Engineer: The target is a DUF1851 domain-containing protein from Micrococcales, or possibly one domain of it: MFERFRSEFAPLRDATPVVGSAWRDDRLIGVAGYVEFVGEFGGASFGGGLYRVHDDQTGPRALELVVEAFPEFAGRMRPFGYDWLGRQFAVDFGRDDAGQPHVLLLEPGTGEALEIPLSFAAFHDEELIEYADAALAAGFFEDWSAGHGDVLPLERNACVGYRVPLFLGGRDVIENLELSDLDVYWSICGQLRRGTLNLPPGTSVNQVASDG

The starting design is a 68-residue minibinder: MRRRLTAEEIEQAFFEYLRARLEEAQEAMRERGSFDGDEELPVDFDRVWRRFRETPSFELWIEELERR

The predicted pose of the binder on its target:
Amino acid sequence: MFERFRSEFAPLRDATPVVGSAWRDDRLIGVAGYVEFVGEFGGASFGGGLYRVHDDQTGPRALELVVEAFPEFAGRMRPFGYDWLGRQFAVDFGRDDAGQPHVLLLEPGTGEALEIPLSFAAFHDEELIEYADAALAAGFFEDWSAGHGDVLPLERNACVGYRVPLFLGGRDVIENLELSDLDVYWSICGQLRRGTLNLPPGTSVNQVASDG
Amino acid sequence: MRRRLTAEEIEQAFFEYLRARLEEAQEAMRERGSFDGDEELPVDFDRVWRRFRETPSFELWIEELERR
């Protein structure tokens, strides 16, 4: 299992020392391929921080941050990895195909949760191999990185976050990005998401018919 | 490094950062017509601060702040 990941994606592995141990979460250890994958890649960073695999220090904190920001998914998912934008990839135990749970993408900057209809194993051995640039916004990271070489590779608790979250009207452009602490970024975006989701439908930036 | 900052000075610098970020968000919302401009955005600064203090980034923040 993971043969394509090892041959095609894993060469991007950063030299950063792995500090934590494999995260043996009680639900993730039951996911097909998880124990094998984190035994080899737990705590690894790839592509200068493009993609990072959780370990026993980062995983529990990420779970807390995600539950705070997306309380509707509390008790339903477990994050296993995160990208340079701080987006969390989780196993979604509330949706499966033939008993294999799908992947869920939780985005602090958009405030959205997106289903990726692939298993944990297929995500790593198919999606990241065939569509890495799209799945991880690699072109956007390359563009941002051109002006920020002095902070690469990203520290494991760093991400590149939106100064103004997109769900509050921030633009999806380099000028709205800044090097951020992952915990701070998720806490701010999560609190803003929770606080603004209670607004009446007519108060969102995406209201089209009634602004006239 | 010019001088050591007190714990209070470090916390206030972080709260100024948070205020500036929230002002930027409020301005973006006003420009799109989705915000009155009177409401305070719902972020608990003490909660963000407590998380930040426990991260590896905290020491780097202090070093950068004292370099100014």
């Amino acid at each position: 299992m993971f043969e394509r990941f090892r041959s095609e994606f894993a060469p991007l592995r950063d030299a950063t020392p792995v500090v934590g141990s494999a995260w043996r979460d009680d639900r993730l250890i039951g996911v097909a391929g998880y124990v094998e994958f984190v035994g080899e890649f737990g705590g690894a960073s790839f592509g200068g921080g493009l993609y990072r695999v959780h370990d026993d220090q980062t995983g529990p904190r990420a779970l807390e941050l995600v539950v705070e920001a997306f309380p509707e998914f509390a008790g339903r998912m477990r994050p296993f990895g995160y990208d340079w934008l701080g987006r969390q990839f989780a196993v979604d135990f509330g949706r499966d195909d033939a008993g294999q749970p799908h992947v869920l993408l939780l985005e602090p900057g958009t405030g959205e949760a997106l289903e990726i209809p692939l298993s944990f194993a297929a995500f790593h051995d198919e999606e990241l191999i065939e569509y890495a640039d799209a799945a991880l916004a690699a072109g956007f990271f390359e563009d941002w990185s051109a002006g920020h070489g002095d902070v690469l590779p990203l520290e494991r608790n760093a991400c590149v976050g939106y100064r103004v979250p997109l769900f509050l009207g921030g633009r999806d452009v380099i000028e709205n990005l800044e090097l951020s602490d992952l915990d701070v970024y998720w806490s701010i975006c999560g609190q803003l998401r929770r606080g603004t989701l209670n607004l009446p439908p007519g108060t969102s930036v995406n209201q089209v018919a009634s602004d006239g | 490094m010019r001088r050591r900052l007190t714990a209070e000075e470090i916390e206030q610098a972080f709260f100024e950062y948070l205020r500036a970020r929230l002002e930027e968000a409020q301005e973006a919302m006003r420009e799109r017509g989705s915000f009155d401009g009177d409401e305070e955005l719902p972020v608990d600064f003490d909660r963000v601060w407590r998380r930040f203090r426990e991260t590896p980034s905290f020491e780097l923040w202090i070093e950068e702040l004292e370099r100014r």

Where do they meet?

Analyst: The binder's first two helices lie against a target helix bearing Val184, Ile188 and Leu192. Around it are the target's Arg163 to Gly169 loop, acidic Glu178 and Asp181, and another helix bearing Glu64 and Glu68. All structures and effects here come from computation, not from experiment.

Engineer: Step one on the binder puts tyrosine in place of Phe14, glutamine in place of Glu24, tryptophan in place of Met29 and leucine in place of Val48. What happens?

Analyst: It is predicted to bind far worse. Trp29 reaches more of the target, but Tyr14 and Leu48 largely let go of target Val184, and Gln24 eases off target Arg163 and Val164. The looser hydrophobic packing may outweigh the gain.

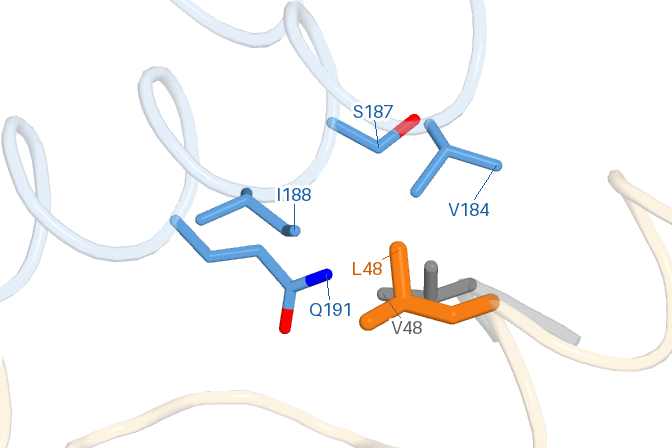
Leucine in place of Val48 near target Val184, Ser187 and Ile188, with the old side chain gray, the new orange and the target blue. Here and below, any dashes link polar atoms that lie close in one sampled model; a bond that most other predictions lack is treated as absent in the text.

Engineer: What about tyrosine in place of Phe14, glutamine in place of Ala28 and lysine in place of Arg47?

Analyst: Predicted binding is much worse. Lys47 trades contact with target Gln191 for a salt bridge to target Glu68, but nears the target's positive Arg194. The binder shifts, and its Tyr14 and Val48 slip from target Val184.

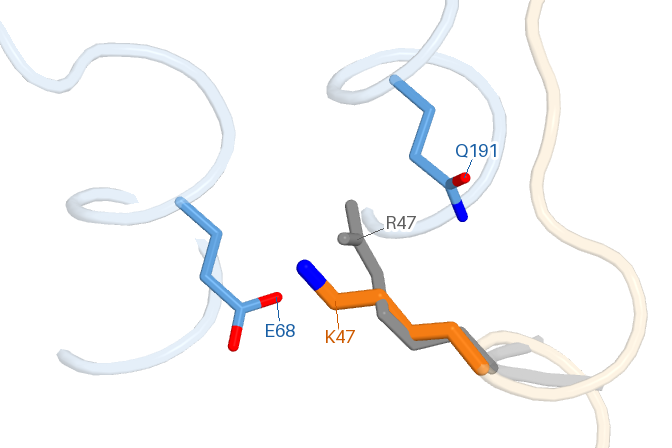
Lysine in place of Arg47, with target Glu68 and Gln191.

Engineer: And tyrosine in place of Val43, leucine in place of Val48 and asparagine in place of Ser57?

Analyst: That is expected to bind far worse, with no reliable placement. The valines cover the target's central helix and Ser57 hydrogen-bonds to target Asp181, so larger side chains may crowd these spots.

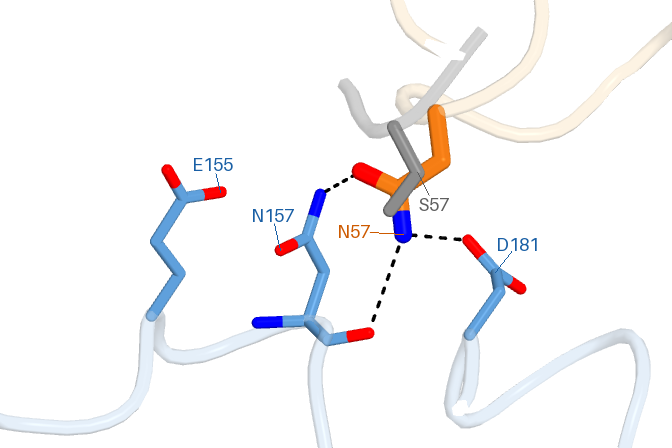
Asparagine in place of Ser57, near target Asn157 and Asp181.

Engineer: How does glycine in place of Pro56 fare alone?

Analyst: Far worse in the prediction, which finds no trustworthy pose. Pro56 rests against target Asn157 just before the binder's third helix. Glycine removes that ring and may leave the loop too flexible.

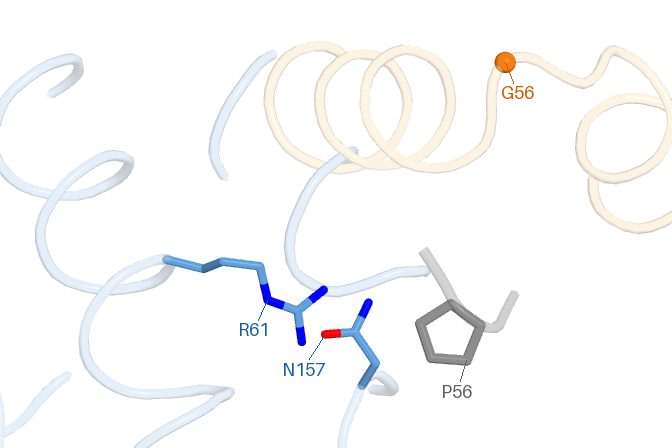
Glycine in place of Pro56, overlaid on the earlier pose near target Arg61 and Asn157.

Engineer: Take isoleucine in place of Leu18, glutamine in place of Arg21, isoleucine in place of Val48 and tyrosine in place of Pro56.

Analyst: The model has it binding much worse and cannot dock it with confidence. The first three original residues all touch target Ile188, and Arg21 also hydrogen-bonds to the backbone of target Tyr162 and Arg163, which shorter glutamine might not reach.

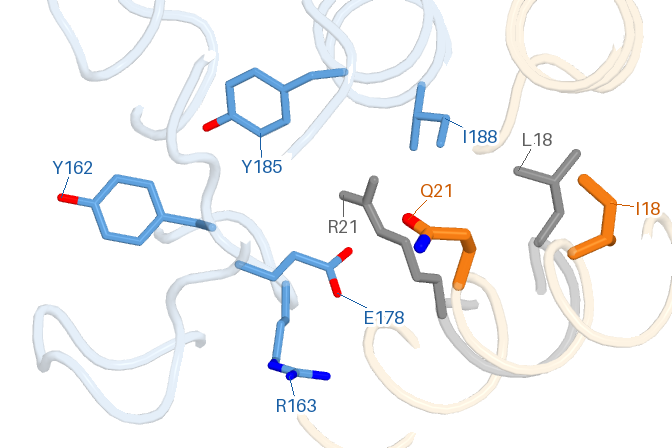
Glutamine in place of Arg21 and isoleucine in place of Leu18, overlaid on the earlier pose by target Tyr162, Arg163 and Ile188.

Engineer: Suppose we have methionine in place of Phe14, lysine in place of Leu22, asparagine in place of Asp44 and tyrosine in place of Arg51.

Analyst: It is predicted to bind far worse, with no settled position. Tyrosine cannot form Arg51's salt bridge to target Glu68, and Lys22 would bring charge near the target's hydrophobic Leu192. Either could contribute.

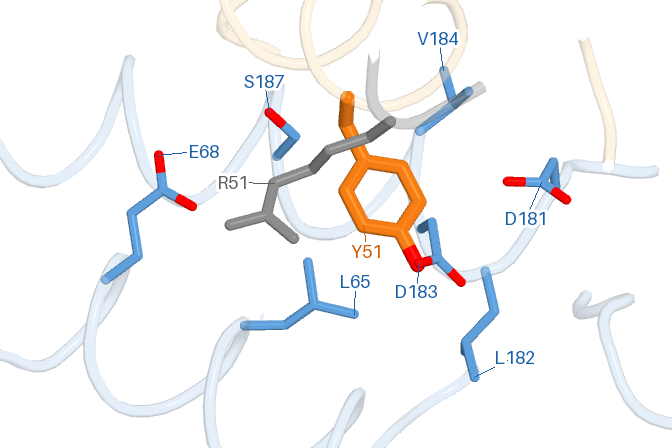
Tyrosine in place of Arg51, overlaid on the earlier pose near target Leu65 and Glu68.

Engineer: What of methionine in place of Phe14, glutamine in place of Leu22, histidine in place of Arg51 and phenylalanine in place of Glu54?

Analyst: Modelled binding is far worse, and the pose is uncertain. Phe14's ring against target Val184 is gone, as is Arg51's dependable charge beside target Glu68, but no single swap can be blamed.

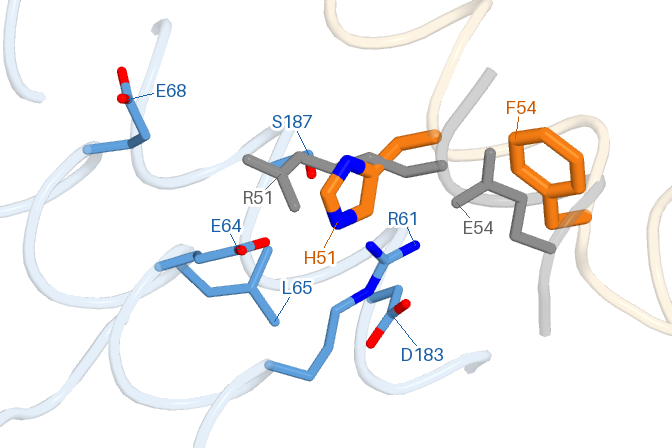
Histidine in place of Arg51 and phenylalanine in place of Glu54, near target Arg61, Glu64 and Glu68.

Engineer: And just alanine in place of Tyr17?

Analyst: That should bind much worse, by prediction. Tyr17, on the first helix, hydrogen-bonds to target Glu178, whereas alanine makes no lasting contact. Losing the ring's bulk may matter too.

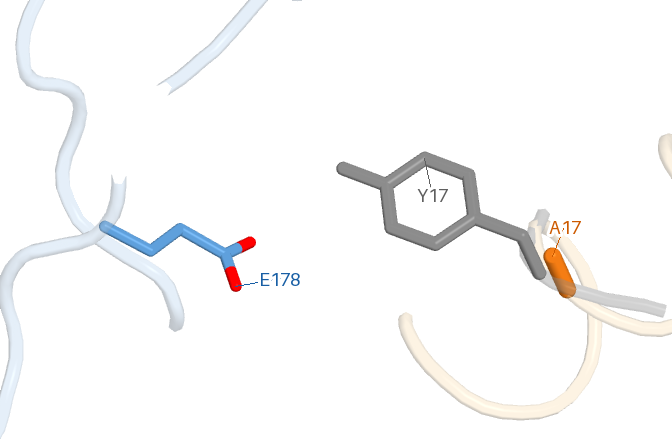
Alanine in place of Tyr17, with target Glu178.

Engineer: How about phenylalanine in place of Trp49?

Analyst: It is predicted to bind better and becomes the working design. Neither ring on this second-helix position steadily touches the target, so direct contacts don't explain it. Perhaps phenylalanine suits the binder's own fold.

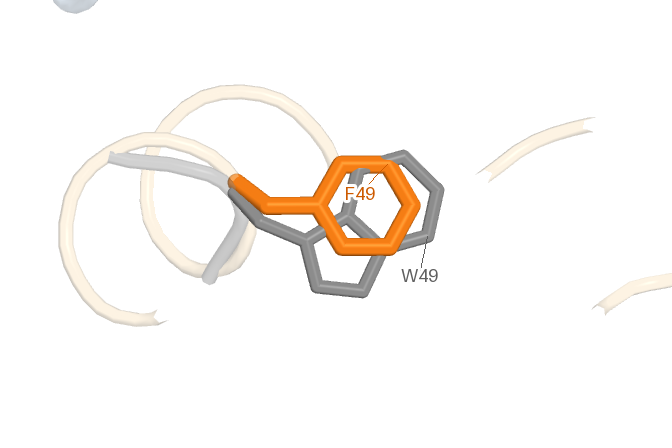
Phenylalanine in place of Trp49, with no target residue close enough to draw.

Engineer: Now isoleucine in place of Ala25, histidine in place of Arg51, glutamine in place of Glu54 and serine in place of Thr55?

Analyst: Predicted binding is better, and all four swaps enter the working design. Ile25 fills space against target Val164 and Pro165, where alanine offered little. His51 hydrogen-bonds to target Glu68, replacing arginine's salt bridges, and Ser55 bonds to target Asn157 as well as Asp181. Glu54's salt bridge to target Arg61 and Tyr17's hydrogen bond both go, so neither seems essential.

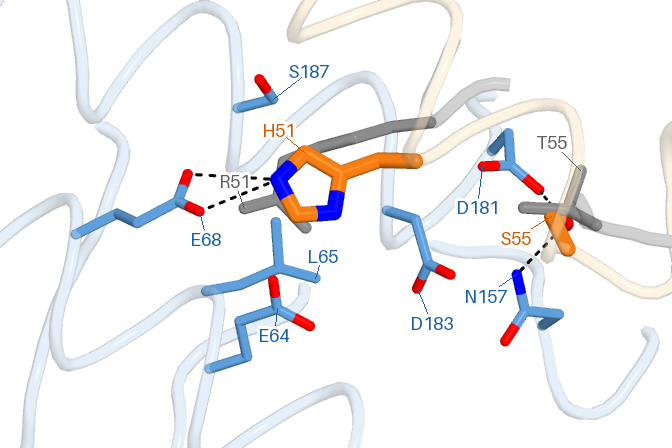
Histidine in place of Arg51 and serine in place of Thr55, with target Glu68, Asn157 and Asp181.

Engineer: Consider tryptophan in place of Phe14, asparagine in place of Leu41, alanine in place of Asp44 and leucine in place of Ser57.

Analyst: It is expected to bind far worse, and no convincing complex forms. Leucine cannot keep Ser57's hydrogen bond to target Asp181, and polar asparagine is probably a poor substitute for Leu41 against target Leu192.

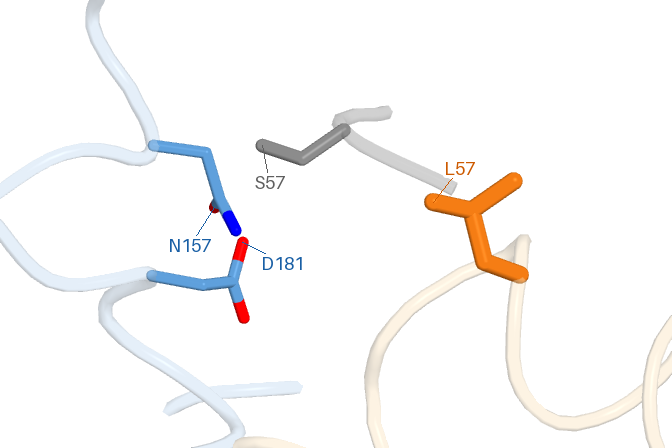
Leucine in place of Ser57, overlaid on the earlier pose by target Asn157 and Asp181.

Engineer: What follows from valine in place of Glu24, asparagine in place of Arg32 and glycine in place of Pro56?

Analyst: Predicted binding is about the same, so the working design stays. Glu24's salt bridge to target Arg163 disappears, while Asn32 hydrogen-bonds to the backbone of target Leu168. Gly56 hardly reaches target Asn157 yet is tolerated, so its earlier cost seems to depend on context.

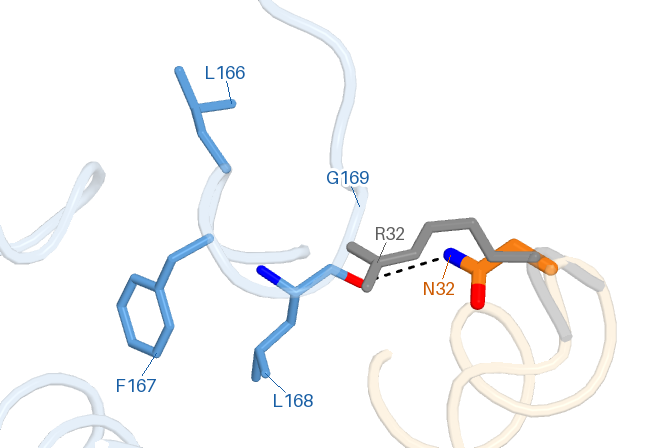
Asparagine in place of Arg32, beside target Leu168 and Gly169.

Engineer: And phenylalanine in place of Tyr17, asparagine in place of Arg50, threonine in place of Pro56 and lysine in place of Ser57?

Analyst: Much worse binding is predicted. Thr56 gains a hydrogen bond to target Asn157, but Asn50 gives up arginine's salt bridges to target Glu64 and Glu68, and Lys57 loses serine's bond to target Asp181. Those acids seem to need partners.

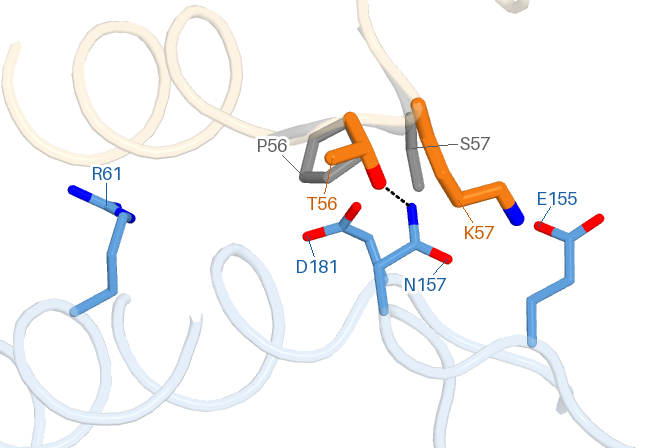
Lysine in place of Ser57 and threonine in place of Pro56, near target Asn157 and Asp181.

Engineer: Take glutamate in place of Arg21, tyrosine in place of Phe35, serine in place of Val43 and glutamate in place of Pro56.

Analyst: This is modelled to bind far worse, without a dependable pose. Arg21 pairs with target Glu178, so reversing its charge probably brings repulsion. Serine also removes Val43's hydrophobic cover for target Leu192.

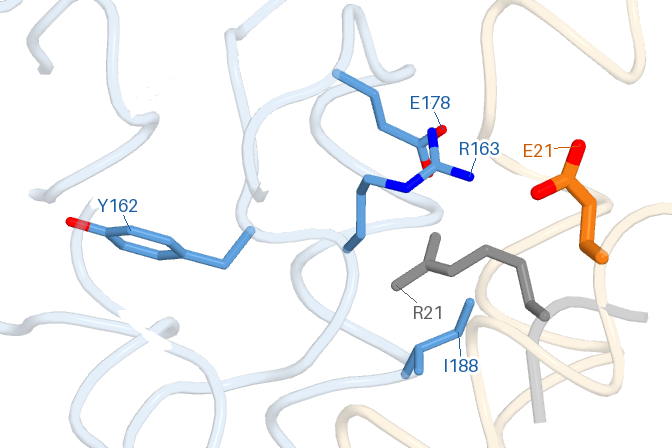
Glutamate in place of Arg21, overlaid on the earlier pose near target Arg163 and Glu178.

Engineer: What about glutamine in place of Arg32, arginine in place of Glu40, and alanine in place of both Val43 and Asp44?

Analyst: It is predicted to bind much worse. Arg40 finds the backbone of target Gly195, but Ala43 loses valine's hold on target Gln191 and Leu192, and the backbone hydrogen bond from binder position 44 to target Gln191 goes. The binder moves, suggesting this loop helps seat it.

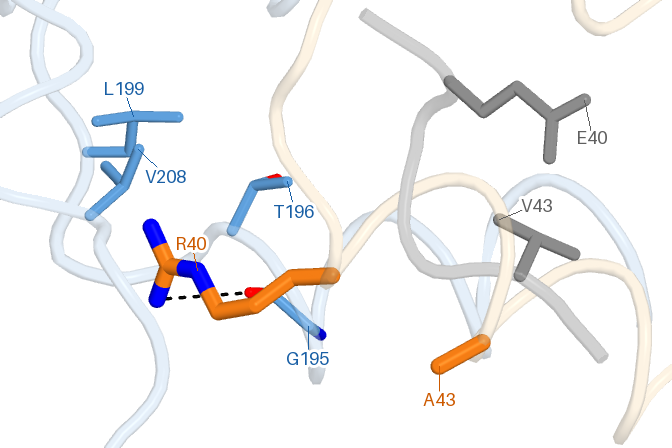
Arginine in place of Glu40 and alanine in place of Val43 near target Gly195 and Thr196, with the old binder overlaid on the new pose.

Engineer: And arginine in place of both Leu18 and Ile25, asparagine in place of Leu41 and serine in place of Arg50?

Analyst: Expected binding is far worse, with no credible docking. The new arginines would bring charge against target Ile188, Val164 and Pro165, a hydrophobic surface likely to resist it. Serine also lacks Arg50's charge for the target's glutamates.

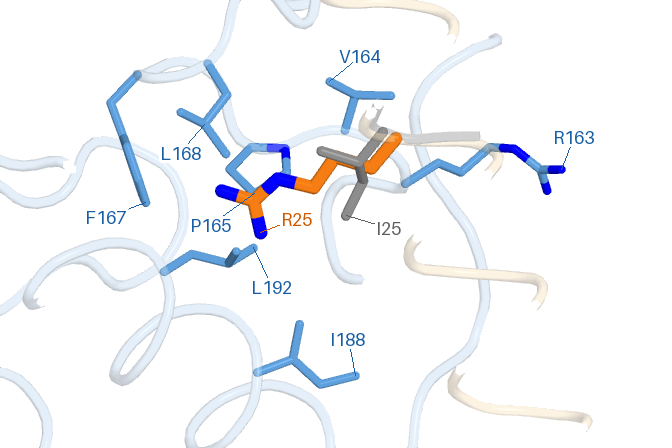
Arginine in place of Ile25, overlaid on the earlier pose by target Val164 and Pro165.

Engineer: How about methionine in place of Ile25, tryptophan in place of Phe49, glutamate in place of Gln54 and glycine in place of Pro56?

Analyst: That is predicted to bind worse. Met25 keeps isoleucine's contacts and adds target Leu192, but Glu54 sits near the like charge of target Glu64. Restoring Trp49 also undoes a swap that helped by itself.

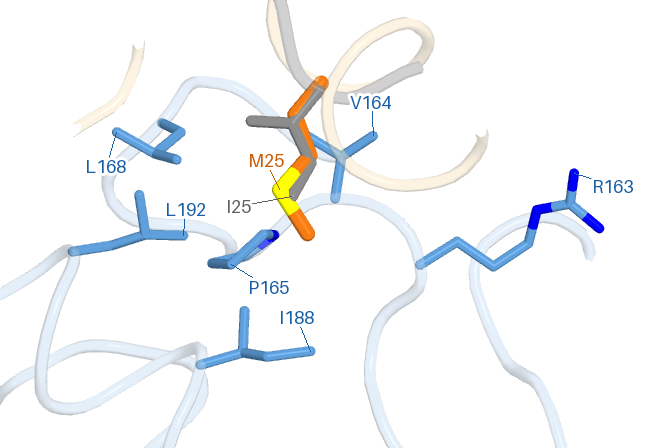
Methionine in place of Ile25, with target Val164, Pro165 and Leu192.

Engineer: And valine in place of Glu24, leucine in place of Phe35 and proline in place of Leu60?

Analyst: The prediction is better binding, and all three are kept. Val24 drops the salt bridge to target Arg163, Leu35 meets target Val205 as phenylalanine did, and binder position 60 stays off the target. Arg21 gains a hydrogen bond to target Ser180, but the contacts explain little of the improvement.

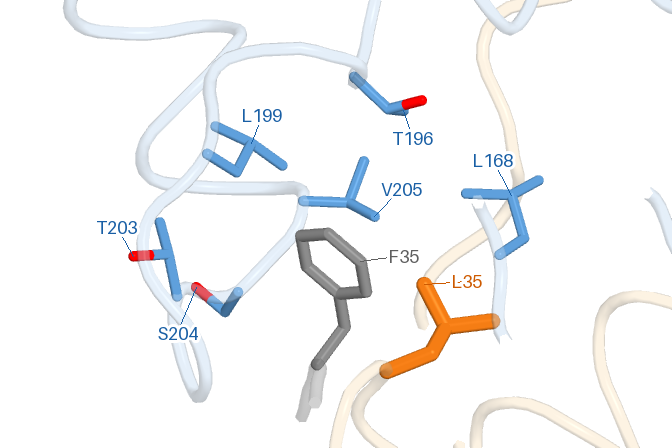
Leucine in place of Phe35, near target Leu168 and Val205.

Engineer: Which design is best overall?

Analyst: That one, predicted to bind far better than the start, with a confidently modelled interface: MRRRLTAEEIEQAFFEYLRARLEVIQEAMRERGSLDGDEELPVDFDRVFRHFRQSPSFEPWIEELERR

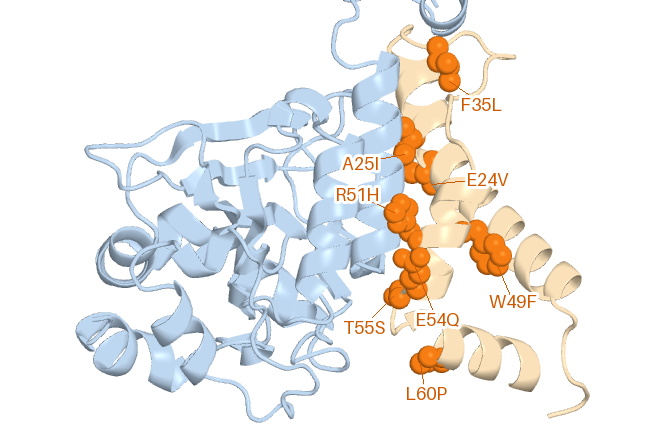
The whole final complex, target pale blue and binder pale orange, with side chains that differ from the start as orange spheres.

Engineer: So what does this target want from a binder?

Analyst: The predictions favor a close-fitting hydrophobic center. Binder Phe14, Leu18, Val48 and Phe52 cover target Val184 and Ile188, while binder Leu41 and Val43 cover target Leu192. Binder Ile25 and Met29 meet the target's Val164 to Leu168 stretch.

Around that, they favor partners for the target's acids: binder Arg21 for Glu178, Arg50 and His51 for Glu64 and Glu68, and small serines at 55 and 57 for Asp181. Within the binder, single swaps support phenylalanine at 49, tyrosine over alanine at 17 and, depending on context, proline at 56.

They weigh against charge on the hydrophobic center, acids facing the target's glutamates, and larger side chains at binder positions 48 and 57, though those lessons come from combined swaps and remain inferences.